# Reviewing a minibinder for an Actinomyces DUF4411 protein

This site on a DUF4411 family protein from Actinomyces posed a mixed chemical problem: a binder had to cover nonpolar helical surface while satisfying exposed backbone groups and charged side chains around it.

Target sequence: MSYTLDTNTLINMERRYLRDLFTSLWDTLEAAAHQGEVCMCETAHKELDRGGDGLASWAKSIPDFICTATNDELATVANISRDHPGWAQGQKNYRDPFIIAHAKRDGLVIVTEEGRKGPNTIDKNQTIPNIADEYRVECITFFDLLRVQGWKF

Starting binder, 69 residues: GKEFSLEEIKELLERMSKGGFYEVEIFSLKFERLTGKKIEREKAAKLIREAYEKNDPAQLERIAEILAA

The two are predicted to dock like this:
């Protein structure tokens, strides 16, 4: 089973697990990325690149880790934005439809810390897990990923 | 990948003319792939809106060609 990272998951790792203190964690994540087990969509990467830290460069240095969006994915993004205009408004979270579309196209599980909201949630308050459910895309947390992969540090 | 269908291109153009954020982002990605050059989202949105408002068939055709590439 392959996984795709929400941008915030990777940003939180960078902030919480300093590389010089958590070397094995970062080595393990990088090895999984090299093996095609974990990826990131190109729009999520563009979001990292605007931050100007080393995280975007690190991601780009890993062959095939950053996935180019296919036309099928882009059509799905357009459909999500049509079906969820209150949620898919761009700005701070513009990458979210791209993450879901990528996971849908390639049969991936999304790694995100966003929580699922109730079934009557108005569109603007929806979250990645809520919308992903409509596309039969599974979401797990970072700690869930560690457990599923058997990664221990 | 798969090419956009004619219906998908038509829908993308219509939504871009109304200021659809994600449709403009899709155009910007395709523009970069075709030309090798980045286009700022705000500039792309302005170009698309102006082409539609002026009913400029040459510019609308150019936009459709980029999407179809």
């Amino acid at each position: 089973m392959s996984y795709t990272l929400d941008t915030n998951t990777l940003i939180n790792m960078e902030r919480r697990y300093l590389r010089d203190l958590f070397t094995s964690l970062w080595d393990t994540l990088e090895a999984a990325a090299h093996q095609g087990e974990v990826c990131m969509c190109e729009t999520a990467h563009k979001e990292l690149d605007r931050g100007g830290d080393g995280l975007a460069s690190w991601a780009k240095s890993i062959p095939d880790f950053i996935c180019t969006a296919t036309n099928d994915e882009l059509a799905t993004v357009a459909n999500i934005s049509r079906d969820h205009p209150g949620w898919a408004q761009g700005q701070k979270n513009y990458r979210d439809p791209f993450i879901i579309a990528h996971a849908k196209r390639d049969g991936l599980v999304i790694v995100t810390e966003e929580g699922r909201k109730g079934p009557n949630t108005i569109d603007k308050n929806q979250t990645i897990p809520n919308i992903a459910d409509e596309y039969r895309v599974e979401c797990i947390t970072f700690f869930d990923l560690l457990r599923v992969q058997g990664w221990k540090f | 990948g798969k090419e956009f269908s004619l219906e998908e291109i038509k829908e993308l153009l219509e939504r871009m003319s109304k200021g659809g954020f994600y449709e403009v982002e899709i155009f910007s990605l395709k523009f970069e792939r075709l030309t090798g050059k980045k286009i700022e989202r705000e500039k792309a949105a302005k170009l698309i809106r102006e082409a539609y408002e002026k009913n400029d068939p040459a510019q609308l055709e150019r936009i459709a060609e980029i999407l179809a590439a």

The binder's second helix supplied most of the starting interface, setting Y22 and I26 against a target surface that included L74, V77, Y94 and F98. Its N-terminal loop and first helix added contacts, and salt bridges reached target E42, K46 and R82.

All structures and binding outcomes here were computed, not measured. Each candidate was made from, and compared with, the best design so far, called the reference.

## 1. Position 33

R to Q at position 33: predicted binding held about steady against the reference. On the binder's second helix, R33 had formed a salt bridge with target E42 and a hydrogen bond to the backbone of target A69. Glutamine gave up the bridge but kept the hydrogen bond and rested against target T68, which may have compensated. The mutation was not retained.

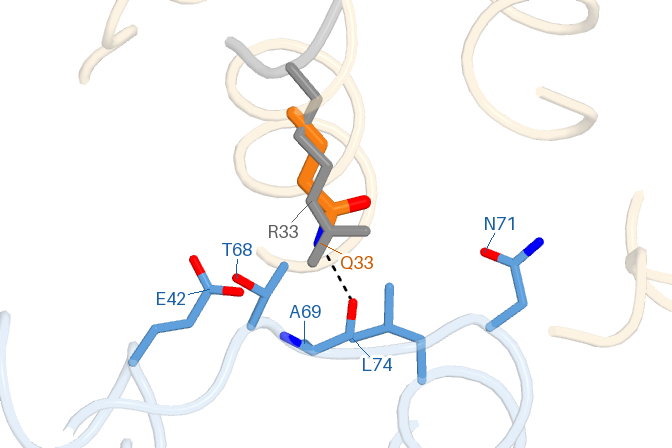
R to Q at position 33, with the old side chain gray, the new one orange and target residues, including E42, T68 and A69, blue. Dashes in these pictures mark polar contacts in a single prediction; only those that persist from model to model count as bonds in the text.

## 2. Positions 21 and 41

For F to S at position 21 with R to E at position 41, the computed result was weaker binding. Binder F21, on the second helix, had covered target G90 and Y94; serine stayed against Y94 and hydrogen-bonded with Q89 and G90. On the third helix, previously unengaged position 41 gained salt bridges to target R50 and R95. These polar gains may not have repaid the loss of the aromatic ring, although neither mutation was isolated. Both were dropped.

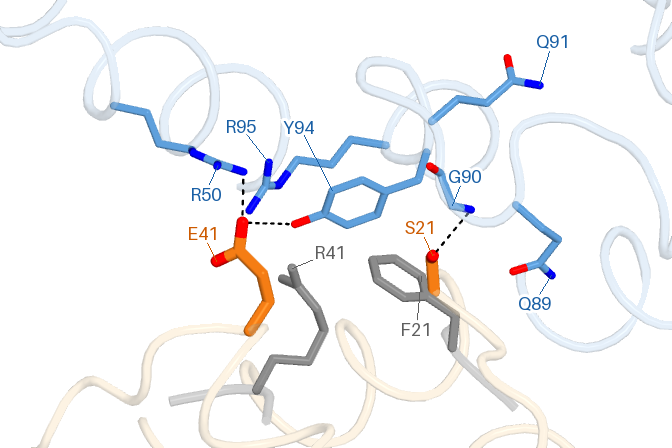
F to S at position 21 and R to E at position 41, with target R50, Q89, G90, Y94 and R95.

## 3. Position 22

The candidate containing Y to F at position 22 was predicted to bind more loosely. Its ring still lay among target V77, Y94, P97 and F98, but the hydrogen bonds to the target backbone at G90 and Y94 disappeared. Since phenylalanine lacks only the hydroxyl, that group probably helped by satisfying backbone atoms shielded from water. Tyrosine stayed.

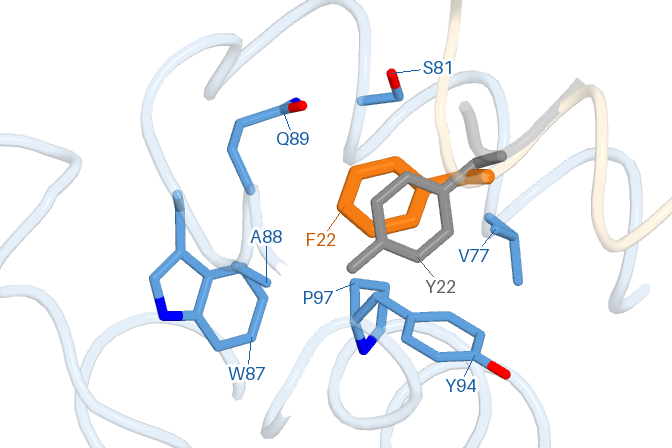
Y to F at position 22, with target V77, S81, A88, Y94 and P97.

## 4. Position 22

Predicted affinity for the variant with S in place of Y at position 22 stayed about the same. Serine surrendered the ring's extensive packing yet hydrogen-bonded to the target backbone at A88 and Y94, while binder E25 gained a salt bridge to target K46. Read alongside phenylalanine, this suggested that a hydroxyl mattered more here than bulk. The reference was unchanged.

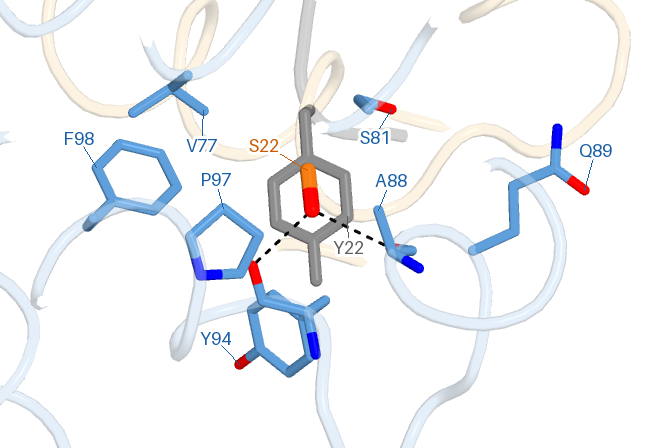
Y to S at position 22, with target V77, A88, Y94 and F98.

## 5. Positions 4 and 8

Swapping F to Y at position 4 and E to Q at position 8 produced a far weaker predicted binder. F4, in the binder's N-terminal loop, had lain against target N71, L74 and A75, while E8, on its first helix, had only grazed A75. Neither replacement held a stable contact, and binder K2 also let go. A hydroxyl may have been unwelcome on this largely nonpolar patch, but the paired change left the cause open. Neither was kept.

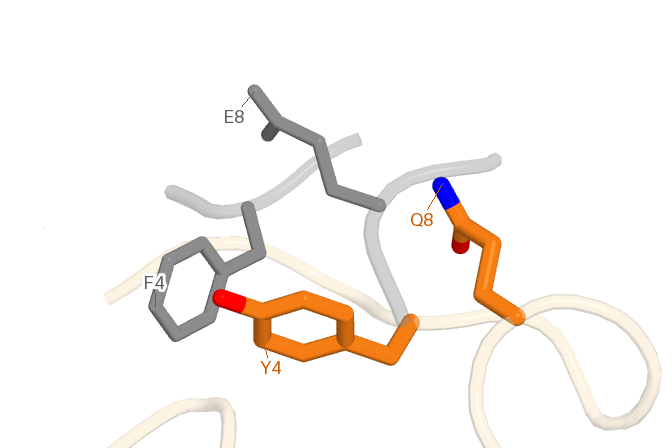
F to Y at position 4 and E to Q at position 8, with the old binder overlaid on the new pose and no target residue near enough to draw.

## 6. Positions 8 and 12

Once E to M at position 8 and L to I at position 12 were made, the modelled interaction was strengthened. Both first-helix positions had been marginal to the interface. Now methionine packed against target A75 and isoleucine against target A78, while binder I26 gained contact with target V77 and A78. Small alanines leave room for nonpolar partners, which plausibly explained the pair's benefit. This candidate became the reference.

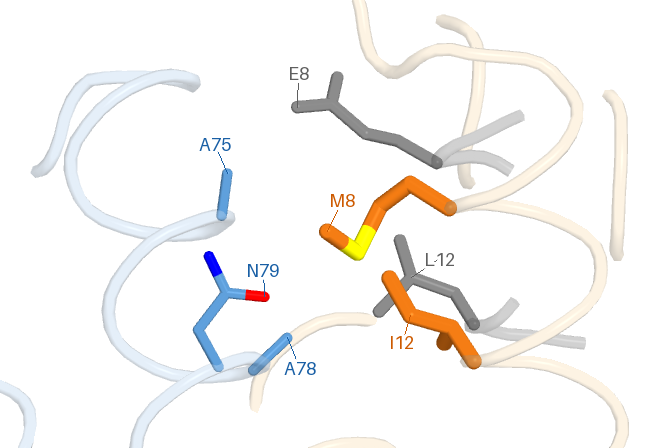
E to M at position 8 and L to I at position 12, with target A75, A78 and N79.

## 7. Position 26

I to L at position 26: predicted binding deteriorated sharply. From the middle of the second helix, isoleucine had touched target L74, V77 and A78. Leucine kept L74 but exchanged the others for target F98, and binder Y22 changed its backbone partner. The isomers differ in branching, so shape appeared to matter beyond hydrophobicity. Isoleucine was retained.

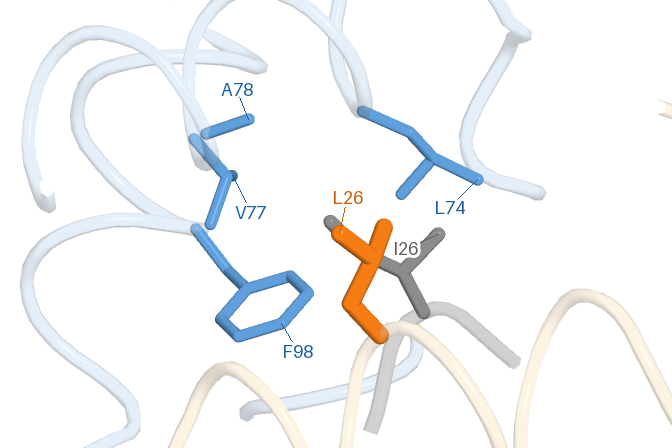
I to L at position 26, with target L74, V77, A78 and F98.

## 8. Position 33

Weaker binding was computed for R to N at position 33. Asparagine only brushed target E42, losing the salt bridge there and the hydrogen bond to the backbone of target A69. Glutamine had preserved that hydrogen bond without evident cost, suggesting that reach counted for more than charge. Arginine remained.

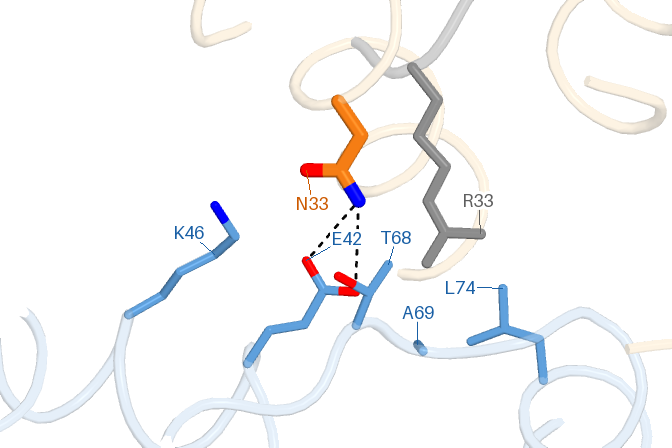
R to N at position 33, with target E42, T68 and A69.

## 9. Position 26

The sequence containing I to K at position 26 was predicted to bind far more loosely and was set aside. The complex could not be placed reliably, so lysine's contacts were unknown. Burying a charge where isoleucine had met nonpolar target L74, V77 and A78 was a likely penalty.

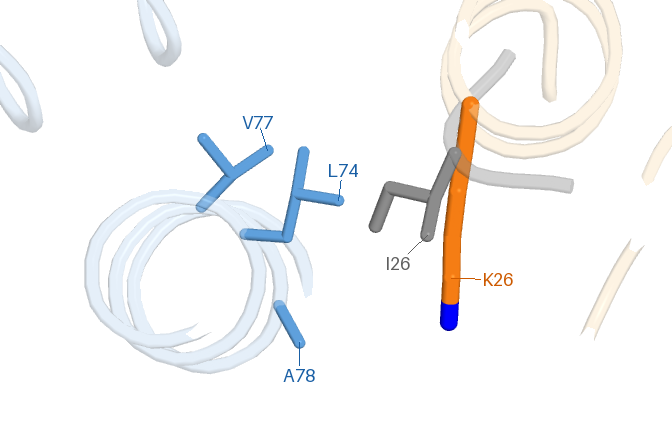
I to K at position 26, with target L74, V77 and A78.

## 10. Positions 22 and 30

With Y to F at position 22 and K to Q at position 30, predicted affinity fell steeply. Phenylalanine lost the hydrogen bond to the backbone of target Y94 and the packing against target F98. Farther along the second helix, glutamine preserved lysine's contacts with target N71 and L74, although the binder's N-terminal loop released N71. The missing hydroxyl probably contributed again, but the contacts did not clearly explain the larger drop. Both mutations were discarded.

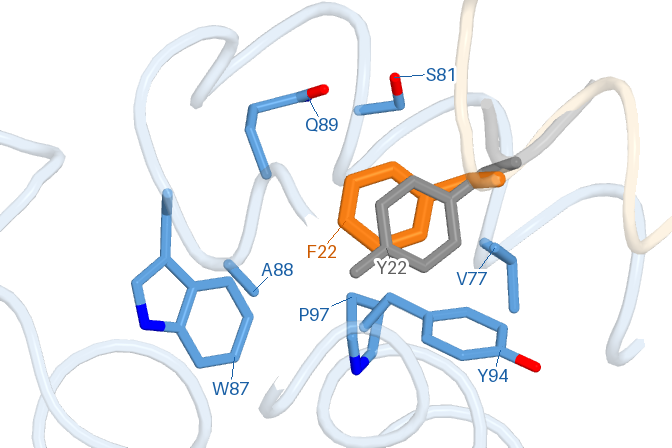
Y to F at position 22, with target V77, S81, Y94 and P97.

## 11. Position 21

Changing F to T at position 21 left a weaker predicted binder. Threonine hydrogen-bonded with target Q89 and still touched Y94, but neighbouring binder Y22 shifted away from target Y94 and F98. As in the serine candidate, extra polar contacts accompanied a loss, suggesting that the ring helped seat this end of the helix. Phenylalanine stayed.

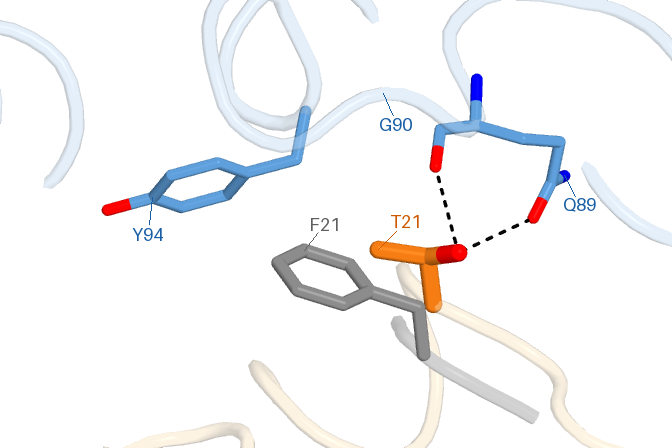
F to T at position 21, with target Q89, G90 and Y94.

## 12. Positions 8 and 30

Once M to G at position 8 and K to Q at position 30 were made, the modelled interaction was severely undermined, and no dependable arrangement emerged. Glycine removed the side chain that had covered target A75 and may have destabilized the first helix. However, binder K30 had engaged target N71 and L74, and its replacement was shared with candidate 10, so either mutation could have contributed. The reference stood.

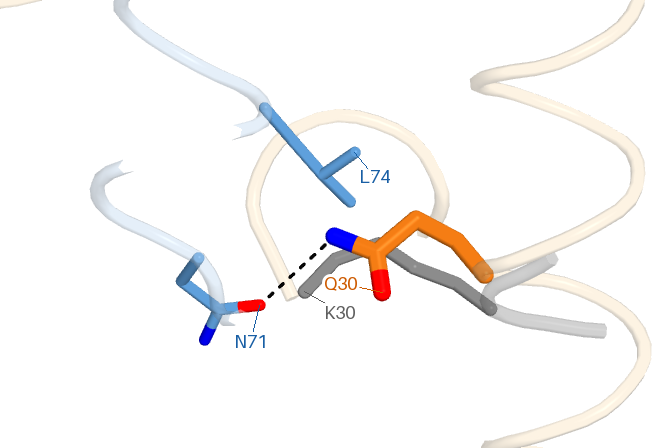
K to Q at position 30, with target N71 and L74.

## 13. Position 11

E to D at position 11: predicted binding was essentially level with the reference. The shorter acid, on the first helix, lost the salt bridge to target R82 and scarcely reached that residue. The bridge therefore seemed to contribute little, as is common when water competes for charged groups. The mutation was not adopted.

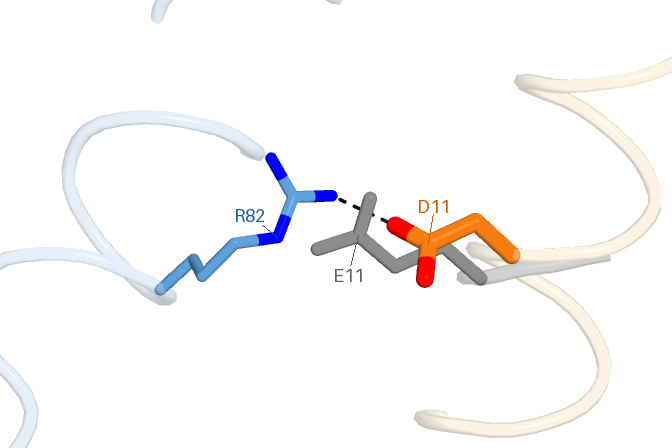
E to D at position 11, with target R82.

## 14. Position 11

For W in place of E at position 11, the computed result was tighter binding. Tryptophan replaced the salt bridge with packing against target S81, R82 and P85 and a hydrogen bond to S81. Binder F4 and M8 also reached target A78, although binder Y22 lost its hydrogen bond to target Y94. The indole's broad face and NH donor apparently suited this spot better than either acid. This candidate became the reference.

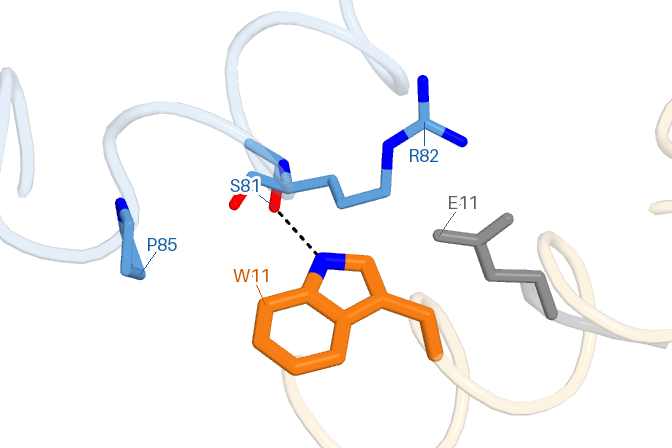
E to W at position 11, with target S81, R82 and P85.

## 15. Positions 25 and 29

The candidate containing E to M at position 25 and L to H at position 29 was predicted to bind much more loosely, with no trustworthy placement. On the second helix, E25 had paired with target K46 and touched target Y94 and F98, while L29 had met target E42 and F98. Removing the charge or putting a polar ring beside F98 could each have hurt. Neither mutation was carried forward.

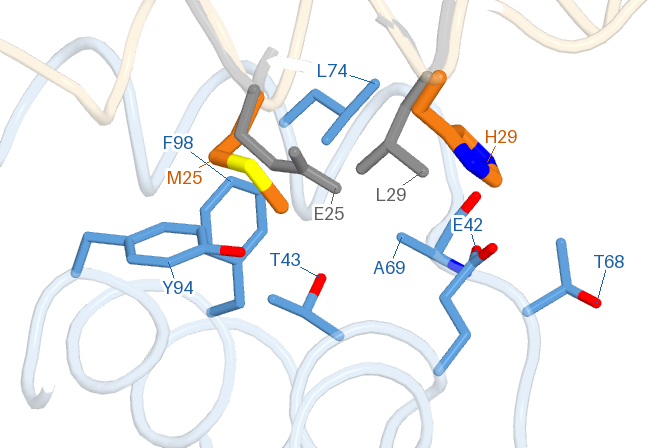
E to M at position 25 and L to H at position 29, overlaid on the earlier design's pose, with target E42, T43, Y94 and F98.

## 16. Positions 25 and 41

With E to D at position 25 and R to E at position 41, predicted affinity dropped greatly. Aspartate still touched target F98 but lost K46 and Y94, and binder L29 slipped off target F98. Binder position 41 left target Y94 and took over the salt bridge to K46. Relocating that bridge apparently could not replace the original packing, though the mutations' separate effects were unresolved. The reference was kept.

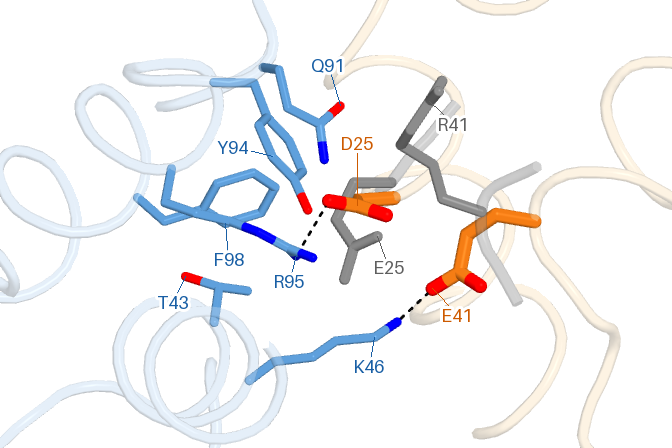
E to D at position 25 and R to E at position 41, with target K46, Y94, R95 and F98.

## 17. Positions 22 and 23

Swapping Y to S at position 22 and E to F at position 23 gave a weaker predicted binder. Serine again bonded to the target backbone at A88 and Y94. Next to it, phenylalanine lay against target A78, S81 and Q89 but could not reproduce glutamate's hydrogen bonds to S81 and Q89. Their loss was a plausible cause, although serine had been tolerated only in an earlier reference. Both mutations were dropped.

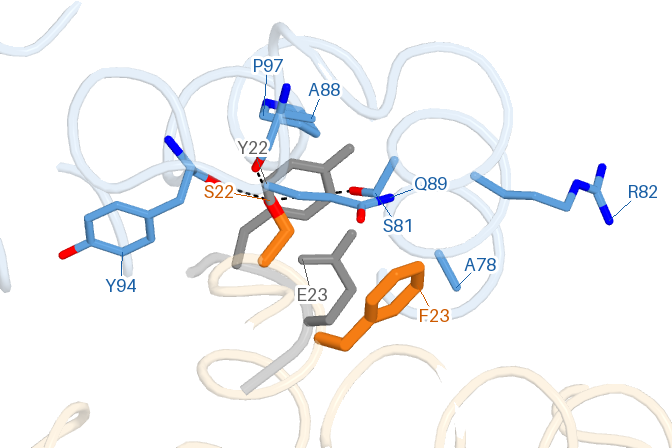
Y to S at position 22 and E to F at position 23, with target A78, S81, A88, Q89 and Y94.

## 18. Positions 1 and 20

Once G to N at position 1 and G to Y at position 20 were made, the modelled interaction was weakened. Both sat in binder loops. Asparagine only skimmed target D72, tyrosine made fuller contact with target Q89, and binder K2 lost its backbone hydrogen bond to target D72. These small changes explained little; lost glycine flexibility may have mattered. Neither was retained.

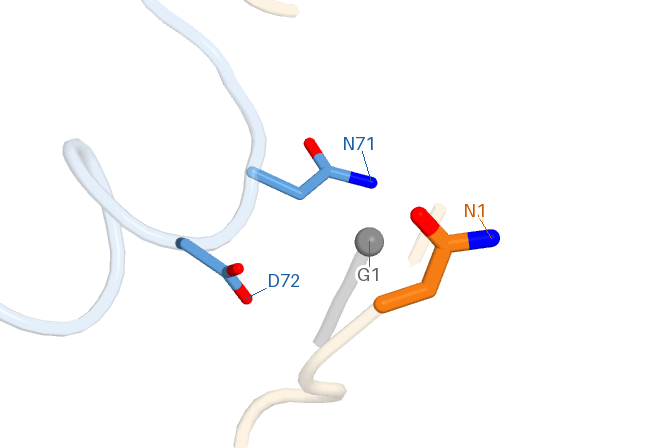
G to N at position 1, with target N71 and D72.

## The resulting design and the target's preferences

Candidate 14 was the best overall, with far stronger predicted binding than the start and a confidently modelled interface. It carried E to M at position 8, E to W at position 11 and L to I at position 12.

Final sequence: GKEFSLEMIKWILERMSKGGFYEVEIFSLKFERLTGKKIEREKAAKLIREAYEKNDPAQLERIAEILAA

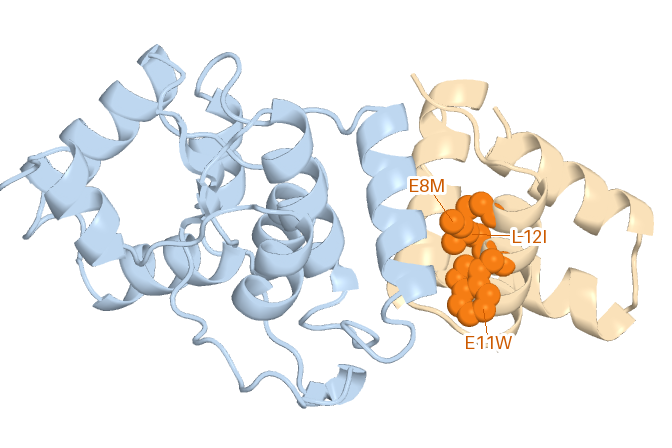
The whole final complex, with the target pale blue, the binder pale orange and side chains that differ from the start as orange spheres.

The predictions favored nonpolar coverage from the binder's first helix: M8 and I12 together around target A78, and W11 against target S81, R82 and P85. Binder F4 extended this coverage to target L74 and A75.

On the second helix, they favored aromatic F21, a hydroxyl-bearing residue at position 22, isoleucine at 26 and a polar side chain at 33 long enough to reach the backbone of target A69. Binder F4, E23, E25, L29, K30, R41 and the glycines at 1 and 20 seemed worth preserving, though that evidence came only from paired mutations.

The predictions argued against charge or altered branching at position 26, small polar residues at 21, phenylalanine at 22, and counting on new salt bridges to make up for lost packing.